# Substitutions in a nanobody against a Burkholderiaceae bacteriophage protein

A helical arginine stood out on the target, a bacteriophage protein from Burkholderiaceae, because it hydrogen-bonded to the backbone of the starting nanobody's CDR3 loop. All structures and binding outcomes here came from computation, not experiment.

Target sequence: MSRNMATAPLGLRLANWGNAARGVYDRVDAARITKAWETLHPRHRDMLRMVYLWHADREVICRRLHIPRRPAQRFALELAAAHAALARALETGNQDRDFRPPTVDGGD

Starting nanobody: EVQLVESGGRLVRTGGSLRLSCAASGFTSSISEIGWFRQAPGKEREVVAAIDWSSGTAWHADSVKGRFTISRDNAKNTVYLQMNSLKPEDTAVYYCAALPSVSSGNPGKLYWGQGTQVTVSS

Predicted starting complex, target first:
């Protein structure tokens, strides 16, 4: 049905994900994003939710996540980190057979 | 703050070719990605091609791979969609959309052009 978006640039996949309330362009891909997003660290989850689902302004996000307004690049770095985390989670989900969650196997 | 103007849509015959243009203006330094979408009558809008603004890396949906090619002219802030081997199923309004960069004030929101009609006759 909508496998077209699985290899699309991540930003467009995230914009599609955020269009859910208005009729997504690709419902299957939005579900893939949600599944991967649910596995992320809470800070990354909150960042992506506020940016793509809530369309919150950068200033609001910085206040809620306690991101310093200076230097101005701090927000962009935090968002880029959230993107990277999601990209990693999507790669793991796409290859389901190789998924190995980081677990409590600290036998040292 | 980013403005997109599509052009080039027209009536063409099956098997024909057509090139669409998307001219970007305004805060173009804040663009992260540009995509081409299409919406046929009675169907949901779908993405057909996309390009990363900084790297120029192109992506094409399976339904158009090998027939459509997205490209960018960095000097003109213009993105193109070359459409070859057109089929009646390609009949749609074609839109370009830009995703702002992560440094934008509202980075998750797409900016849309007005659309250009492509009609492929049998």
């Amino acid at each position: 049905m909508s496998r077209n978006m699985a290899t699309a640039p991540l930003g467009l996949r995230l914009a599609n994900w955020g269009n859910a309330a208005r009729g997504v362009y690709d419902r299957v891909d939005a579900a893939r994003i949600t599944k991967a997003w649910e596995t992320l660290h809470p800070r990354h989850r909150d960042m992506l939710r506020m940016v793509y689902l809530w369309h919150a302004d950068r200033e609001v996000i910085c206040r809620r996540l306690h991101i310093p307004r200076r230097p101005a690049q701090r927000f962009a770095l935090e968002l880029a980190a959230a993107h990277a985390a999601l990209a990693r989670a999507l790669e793991t989900g796409n290859q389901d057979r190789d998924f190995r969650p980081p677990t409590v196997d600290g036998g040292d | 703050e980013v403005q997109l103007v599509e052009s080039g849509g027209r009536l063409v015959r099956t098997g024909g070719s057509l090139r669409l243009s998307c001219a970007a203006s305004g805060f173009t330094s804040s663009i992260s990605e540009i995509g081409w979408f299409r919406q046929a009558p009675g169907k949901e809008r779908e993405v057909v091609a996309a390009i990363d603004w900084s790297s120029g890396t192109a992506w094409h949906a399976d339904s158009v791979k090998g027939r459509f090619t997205i490209s960018r002219d960095n000097a003109k802030n213009t993105v193109y969609l070359q459409m070859n081997s057109l089929k009646p199923e390609d009949t749609a309004v074609y839109y370009c959309a830009a995703l702002p960069s992560v440094s934008s004030g509202n980075p998750g929101k797409l900016y849309w052009g007005q659309g250009t009609q492509v009609t492929v006759s049998s």

Residues were numbered sequentially along each chain, without an antibody scheme. The binder's Ser103 and Gly105 bonded to that arginine, Arg58, while Val102 and Pro107 covered a hydrophobic target patch of Val51, Phe75, Ala76 and Leu79. CDR1, CDR2 and the framework met the target's N-terminal stretch. Each mutant was built from and compared with the working design, the best sequence so far.

## S104E

S104E in CDR3 was expected to leave affinity about unchanged. Like serine, the glutamate only grazed target Arg58, forming no salt bridge. Binder Ser103 lost its bond to Arg58, and Glu33 its contact with target Pro9. Serine was retained.

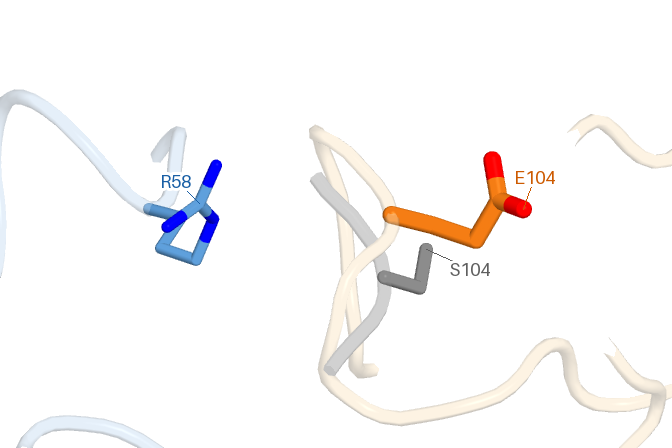
S104E beside target Arg58, with the old side chain gray, the new one orange and target residues blue. Dashes in these pictures mark polar contacts in a single prediction; the discussion ignores those that don't recur across predictions.

## G108T

Affinity was expected to be sharply reduced by G108T. This CDR3 glycine had skimmed target Val51, Tyr52 and His55, and with threonine no reliable complex emerged. The loop may have needed glycine's small size or backbone freedom here.

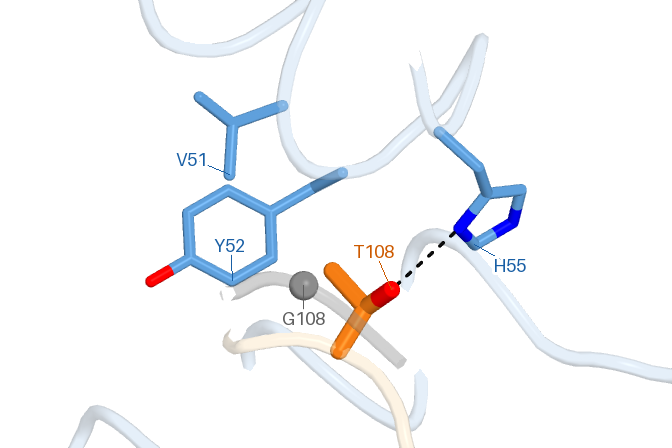
G108T near target Val51, Tyr52 and His55.

## G35K and L110N

Together, G35K and L110N were expected to reduce affinity greatly. Gly35 in CDR1 had no persistent target contact, whereas Leu110 in CDR3 had rested against target Ala15. The mutant could not be placed confidently, perhaps because lysine crowded the nanobody or asparagine spoiled a nonpolar contact.

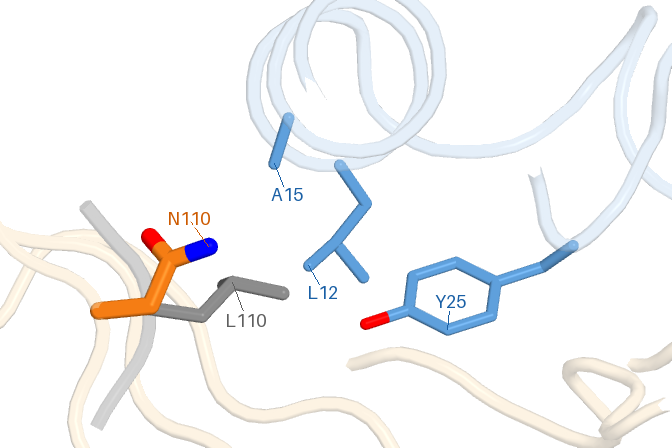
L110N laid onto the earlier pose, with target Leu12, Ala15 and Tyr25.

## L99I

Expected affinity held steady with L99I, which was not adopted. This CDR3 side chain moved from target Gly11 to Leu12, which binder Phe37 also reached. Binder Val102 gained contacts with target Arg58 and Phe75, but Glu33, Gly105 and Pro107 lost interactions, suggesting an even trade.

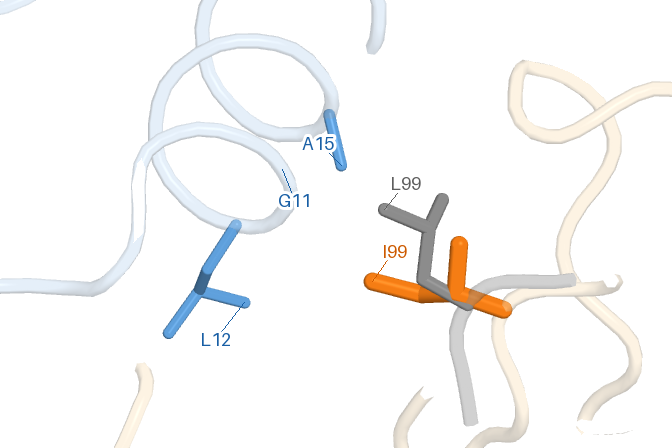
L99I among target Gly11, Leu12 and Ala15.

## G105T and G108I

The pair G105T and G108I was expected to reduce affinity. Gly105 had bonded to the backbone of target Arg58, and Gly108 had lain near target Tyr52, but the mutant's placement was uncertain. The earlier G108T result cast suspicion on isoleucine, another β-branched residue, without isolating it.

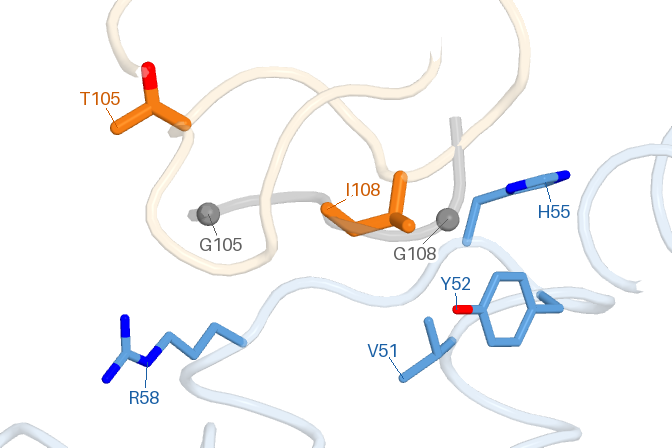
G105T and G108I with target Val51, Tyr52, His55 and Arg58.

## G105V and L110I

G105V with L110I made little difference to expected affinity, and neither was kept. Valine preserved the backbone bond to target Arg58, and isoleucine replaced leucine against target Ala15, conserving a nonpolar contact. Binder Phe37 and Leu99 also reached target Leu12, without evident benefit.

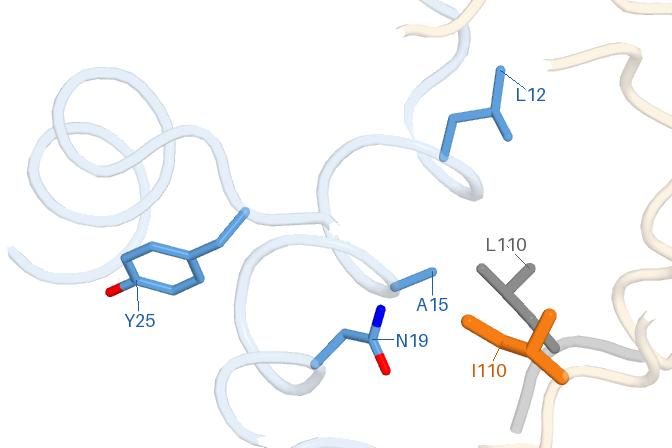
L110I with target Leu12, Ala15, Asn19 and Tyr25.

## G105Y

G105Y was expected neither to enhance nor to reduce affinity, so glycine stayed. The bond to target Arg58 ran between backbones and survived, which probably explained why even a bulky ring mattered little.

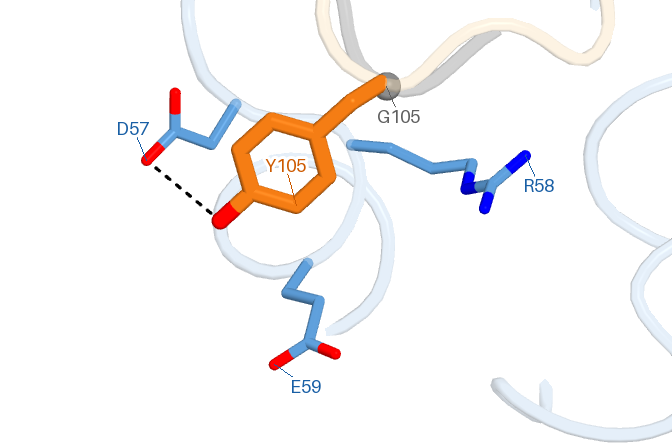
G105Y beside target Asp57, Arg58 and Glu59.

## G35K and S103Q

A large reduction in affinity was expected from G35K with S103Q. Ser103 had bonded to target Arg58 through its backbone, while Gly35 had no stable partner, and the mutant gave no dependable pose. Both Lys35 mutants thus fared badly, although lysine was never tested alone.

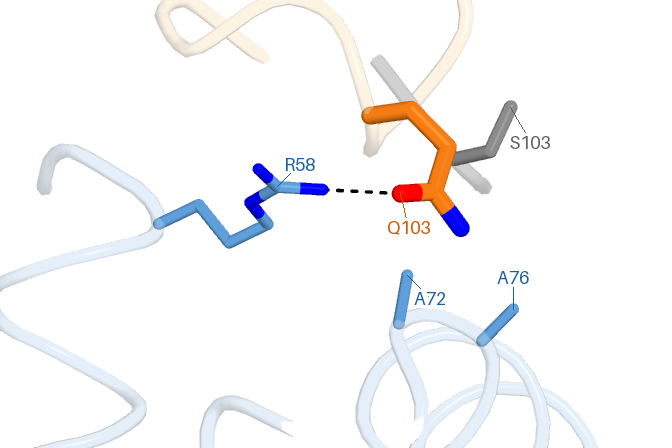
S103Q with target Arg58, Ala72 and Ala76.

## E33S and S104T

Combining E33S and S104T was expected to reduce affinity. Glu33 in CDR1 had lain against target Pro9 and bonded to the Leu12 backbone, whereas Ser104 had scarcely met target Arg58. Serine may have been too short at position 33, but the uncertain complex left the cause open.

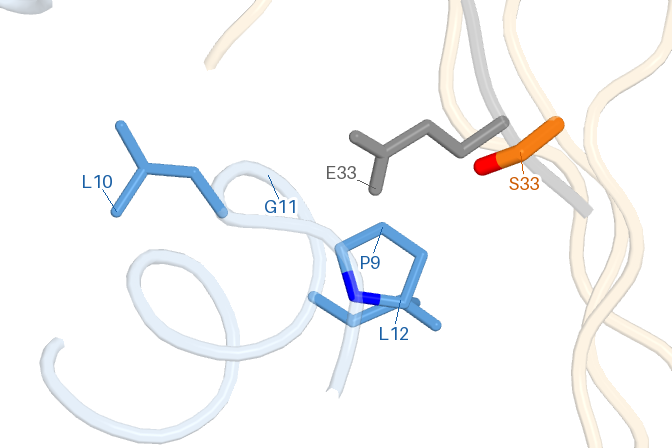
E33S facing target Pro9, Leu10, Gly11 and Leu12.

## L99D

L99D was expected to reduce affinity severely. Leucine had covered target Gly11, and the aspartate mutant found no convincing placement. Since isoleucine had been tolerated, the likely problem was burying a charge against a nonpolar helix face.

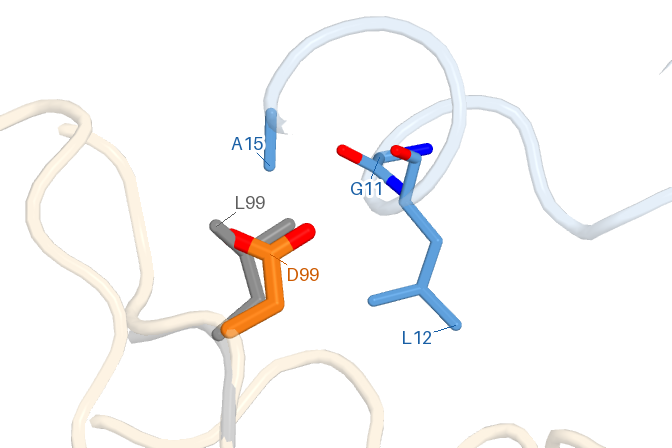
L99D laid onto the earlier pose, with target Gly11, Leu12 and Ala15.

## V102A

V102A was expected to enhance affinity, and this mutant became the working design. Valine had contacted target Ala76 and Leu79; alanine lay against Phe75 and Ala76 and bonded through its backbone to Arg58. Binder Asn106 also gained a hydrogen bond to the backbone of target His55. The smaller side chain apparently let CDR3 settle more snugly.

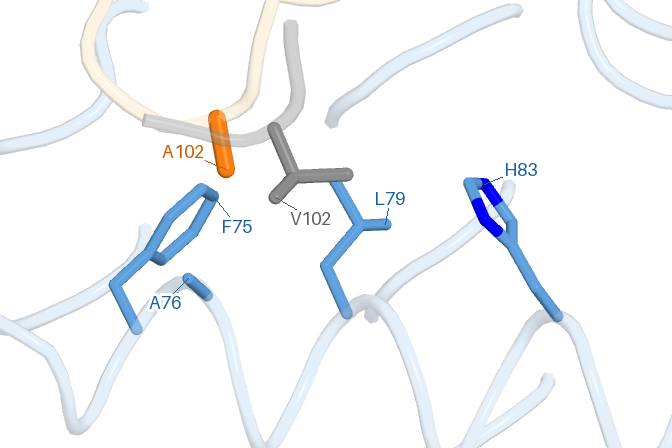
V102A with target Phe75, Ala76, Leu79 and His83.

## G105P and N106R

Enhanced affinity was expected from G105P with N106R, and both joined V102A in the working design. Proline kept the backbone bond to target Arg58 and may have stiffened the loop. Arginine exchanged asparagine's bond to target His55 for packing and a salt bridge with target Asp57. Charge pairing was a plausible contributor, but neither substitution was tested separately.

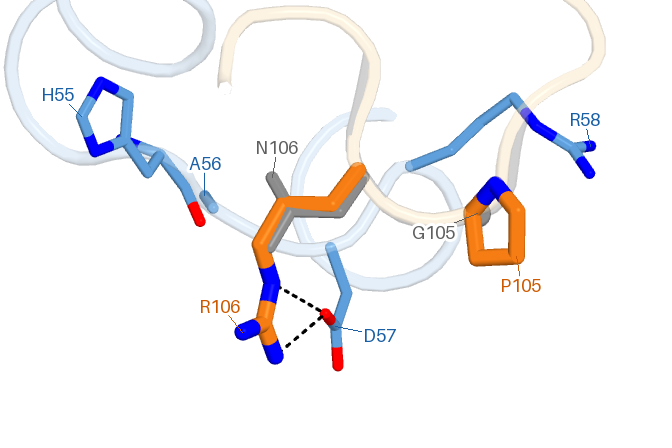
G105P and N106R along target His55, Ala56, Asp57 and Arg58.

## S104Q and G108M

S104Q plus G108M was expected to reduce affinity. Position 104, by now bonded through its backbone to target Arg58, kept that bond. Methionine pressed against target Val51 and Tyr52, which glycine had only brushed. However, binder Ala102 left target Ala76, Pro105 lost its Arg58 bond and Arg106 its salt bridge, suggesting that added bulk displaced the loop.

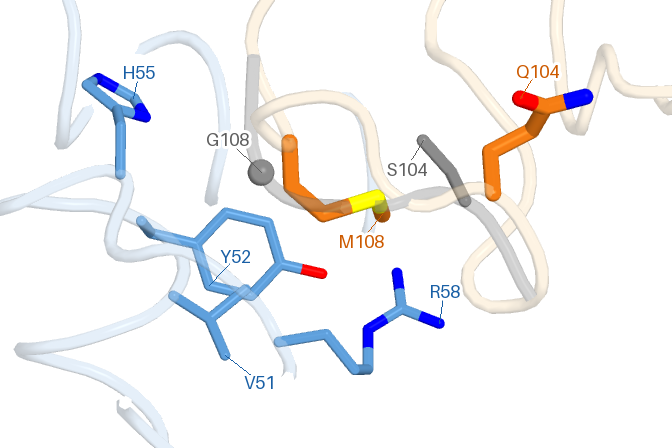
S104Q and G108M with target Val51, Tyr52, His55 and Arg58.

## P105N and G108S

With P105N and G108S, a steep reduction in affinity was expected. No trustworthy pose remained to show proline's former bond to target Arg58 or glycine's light contact around target Tyr52. Even serine may have been unsuitable at 108, though losing proline could also have mattered.

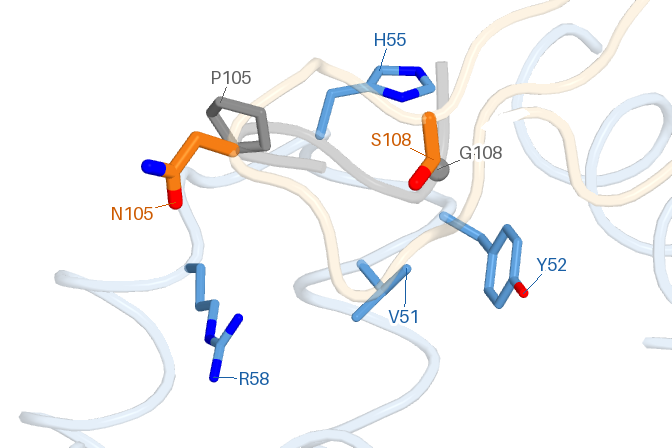
P105N and G108S near target Val51, Tyr52, His55 and Arg58.

## S103G

S103G left expected affinity much the same and was not carried forward. Glycine maintained the backbone bond to target Arg58, implying that serine's hydroxyl added little.

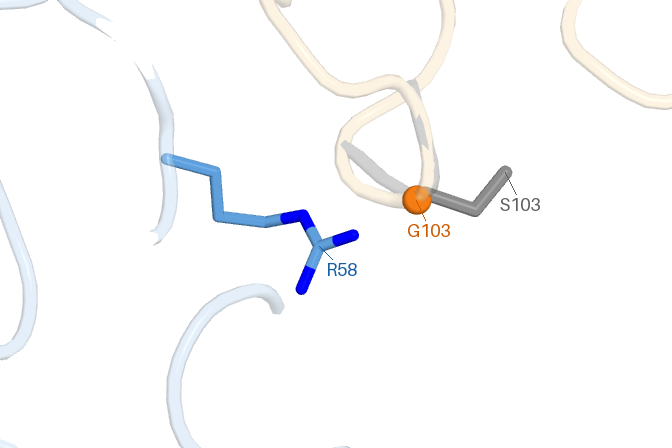
S103G beside target Arg58.

## R106S and G108H

The mutant carrying R106S and G108H was expected to have greatly reduced affinity. Serine gave up arginine's packing and salt bridge with target Asp57. Histidine engaged target Val51, Tyr52 and His55 more fully than glycine had, but binder Ala102 came off the hydrophobic patch and Pro105 lost its bond to target Arg58. Lost charge pairing and crowding could both have contributed.

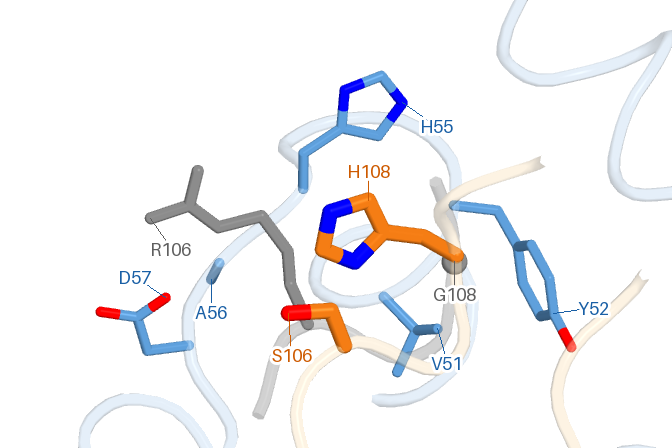
R106S and G108H with target Val51, Tyr52, His55 and Asp57.

## A50E

A50E in CDR2 was expected to reduce affinity. Alanine had sat against target Pro9, whereas glutamate met Leu12, as did binder Phe37. Binder Glu33 lost Pro9 too, and Trp59 lost a hydrogen bond to target Thr7. A long, charged side chain seemed a poor match for the nonpolar proline ring.

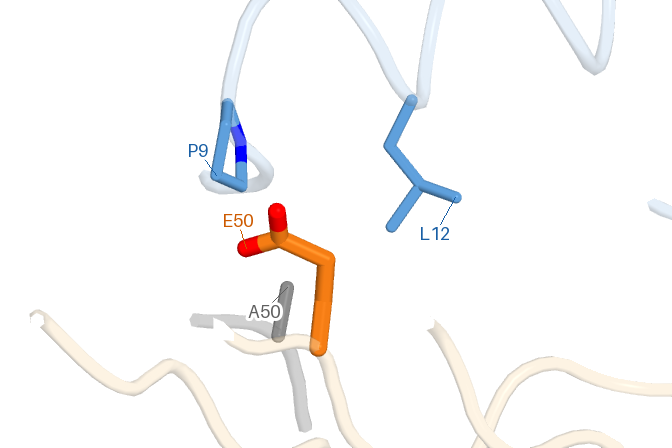
A50E near target Pro9 and Leu12.

## E33I

E33I was expected to enhance affinity and entered the working design. Glutamate by this stage only lay against target Pro9; isoleucine instead met Leu12, plausibly a better match of hydrophobic surfaces. A salt bridge also appeared between framework Glu44 and target Arg3, which the local contacts did not explain.

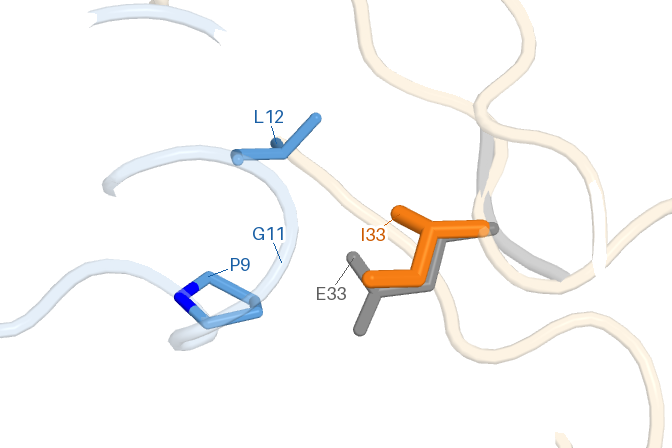
E33I with target Pro9, Gly11 and Leu12.

## E33I, V102A, G105P and N106R together

The best design carried these four substitutions and was expected to have greatly enhanced affinity over the start, with a confidently modelled interface.

Final nanobody: EVQLVESGGRLVRTGGSLRLSCAASGFTSSISIIGWFRQAPGKEREVVAAIDWSSGTAWHADSVKGRFTISRDNAKNTVYLQMNSLKPEDTAVYYCAALPSASSPRPGKLYWGQGTQVTVSS

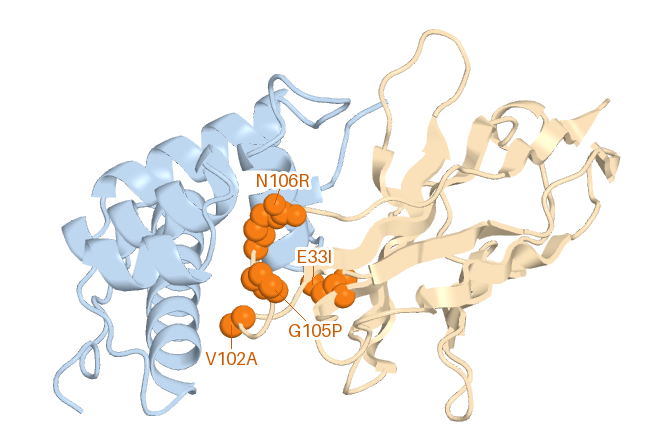
The final complex, with the target pale blue, the binder pale orange and substituted side chains as orange spheres.

The predictions favored a CDR3 whose backbone, from positions 102 to 105, hydrogen-bonded to target Arg58. Alanine suited 102 better than valine, while 103 to 105 tolerated some variety. Pro105 and Arg106 were favored as a pair, with arginine against target Asp57, although their salt bridge was absent from the final model. Binder Pro107 covered target Val51 and Phe75.

Along the target's N-terminal stretch, the predictions favored nonpolar binder side chains: Ile33 against Leu12, a small Ala50 against Pro9, leucine or isoleucine at 99 and 110, and the unvaried Trp59 across Thr7 to Pro9. They disfavored acidic residues at 50 and 99, both mutants with lysine at 35, and every mutant that replaced Gly108, even when the replacement made new contacts of its own.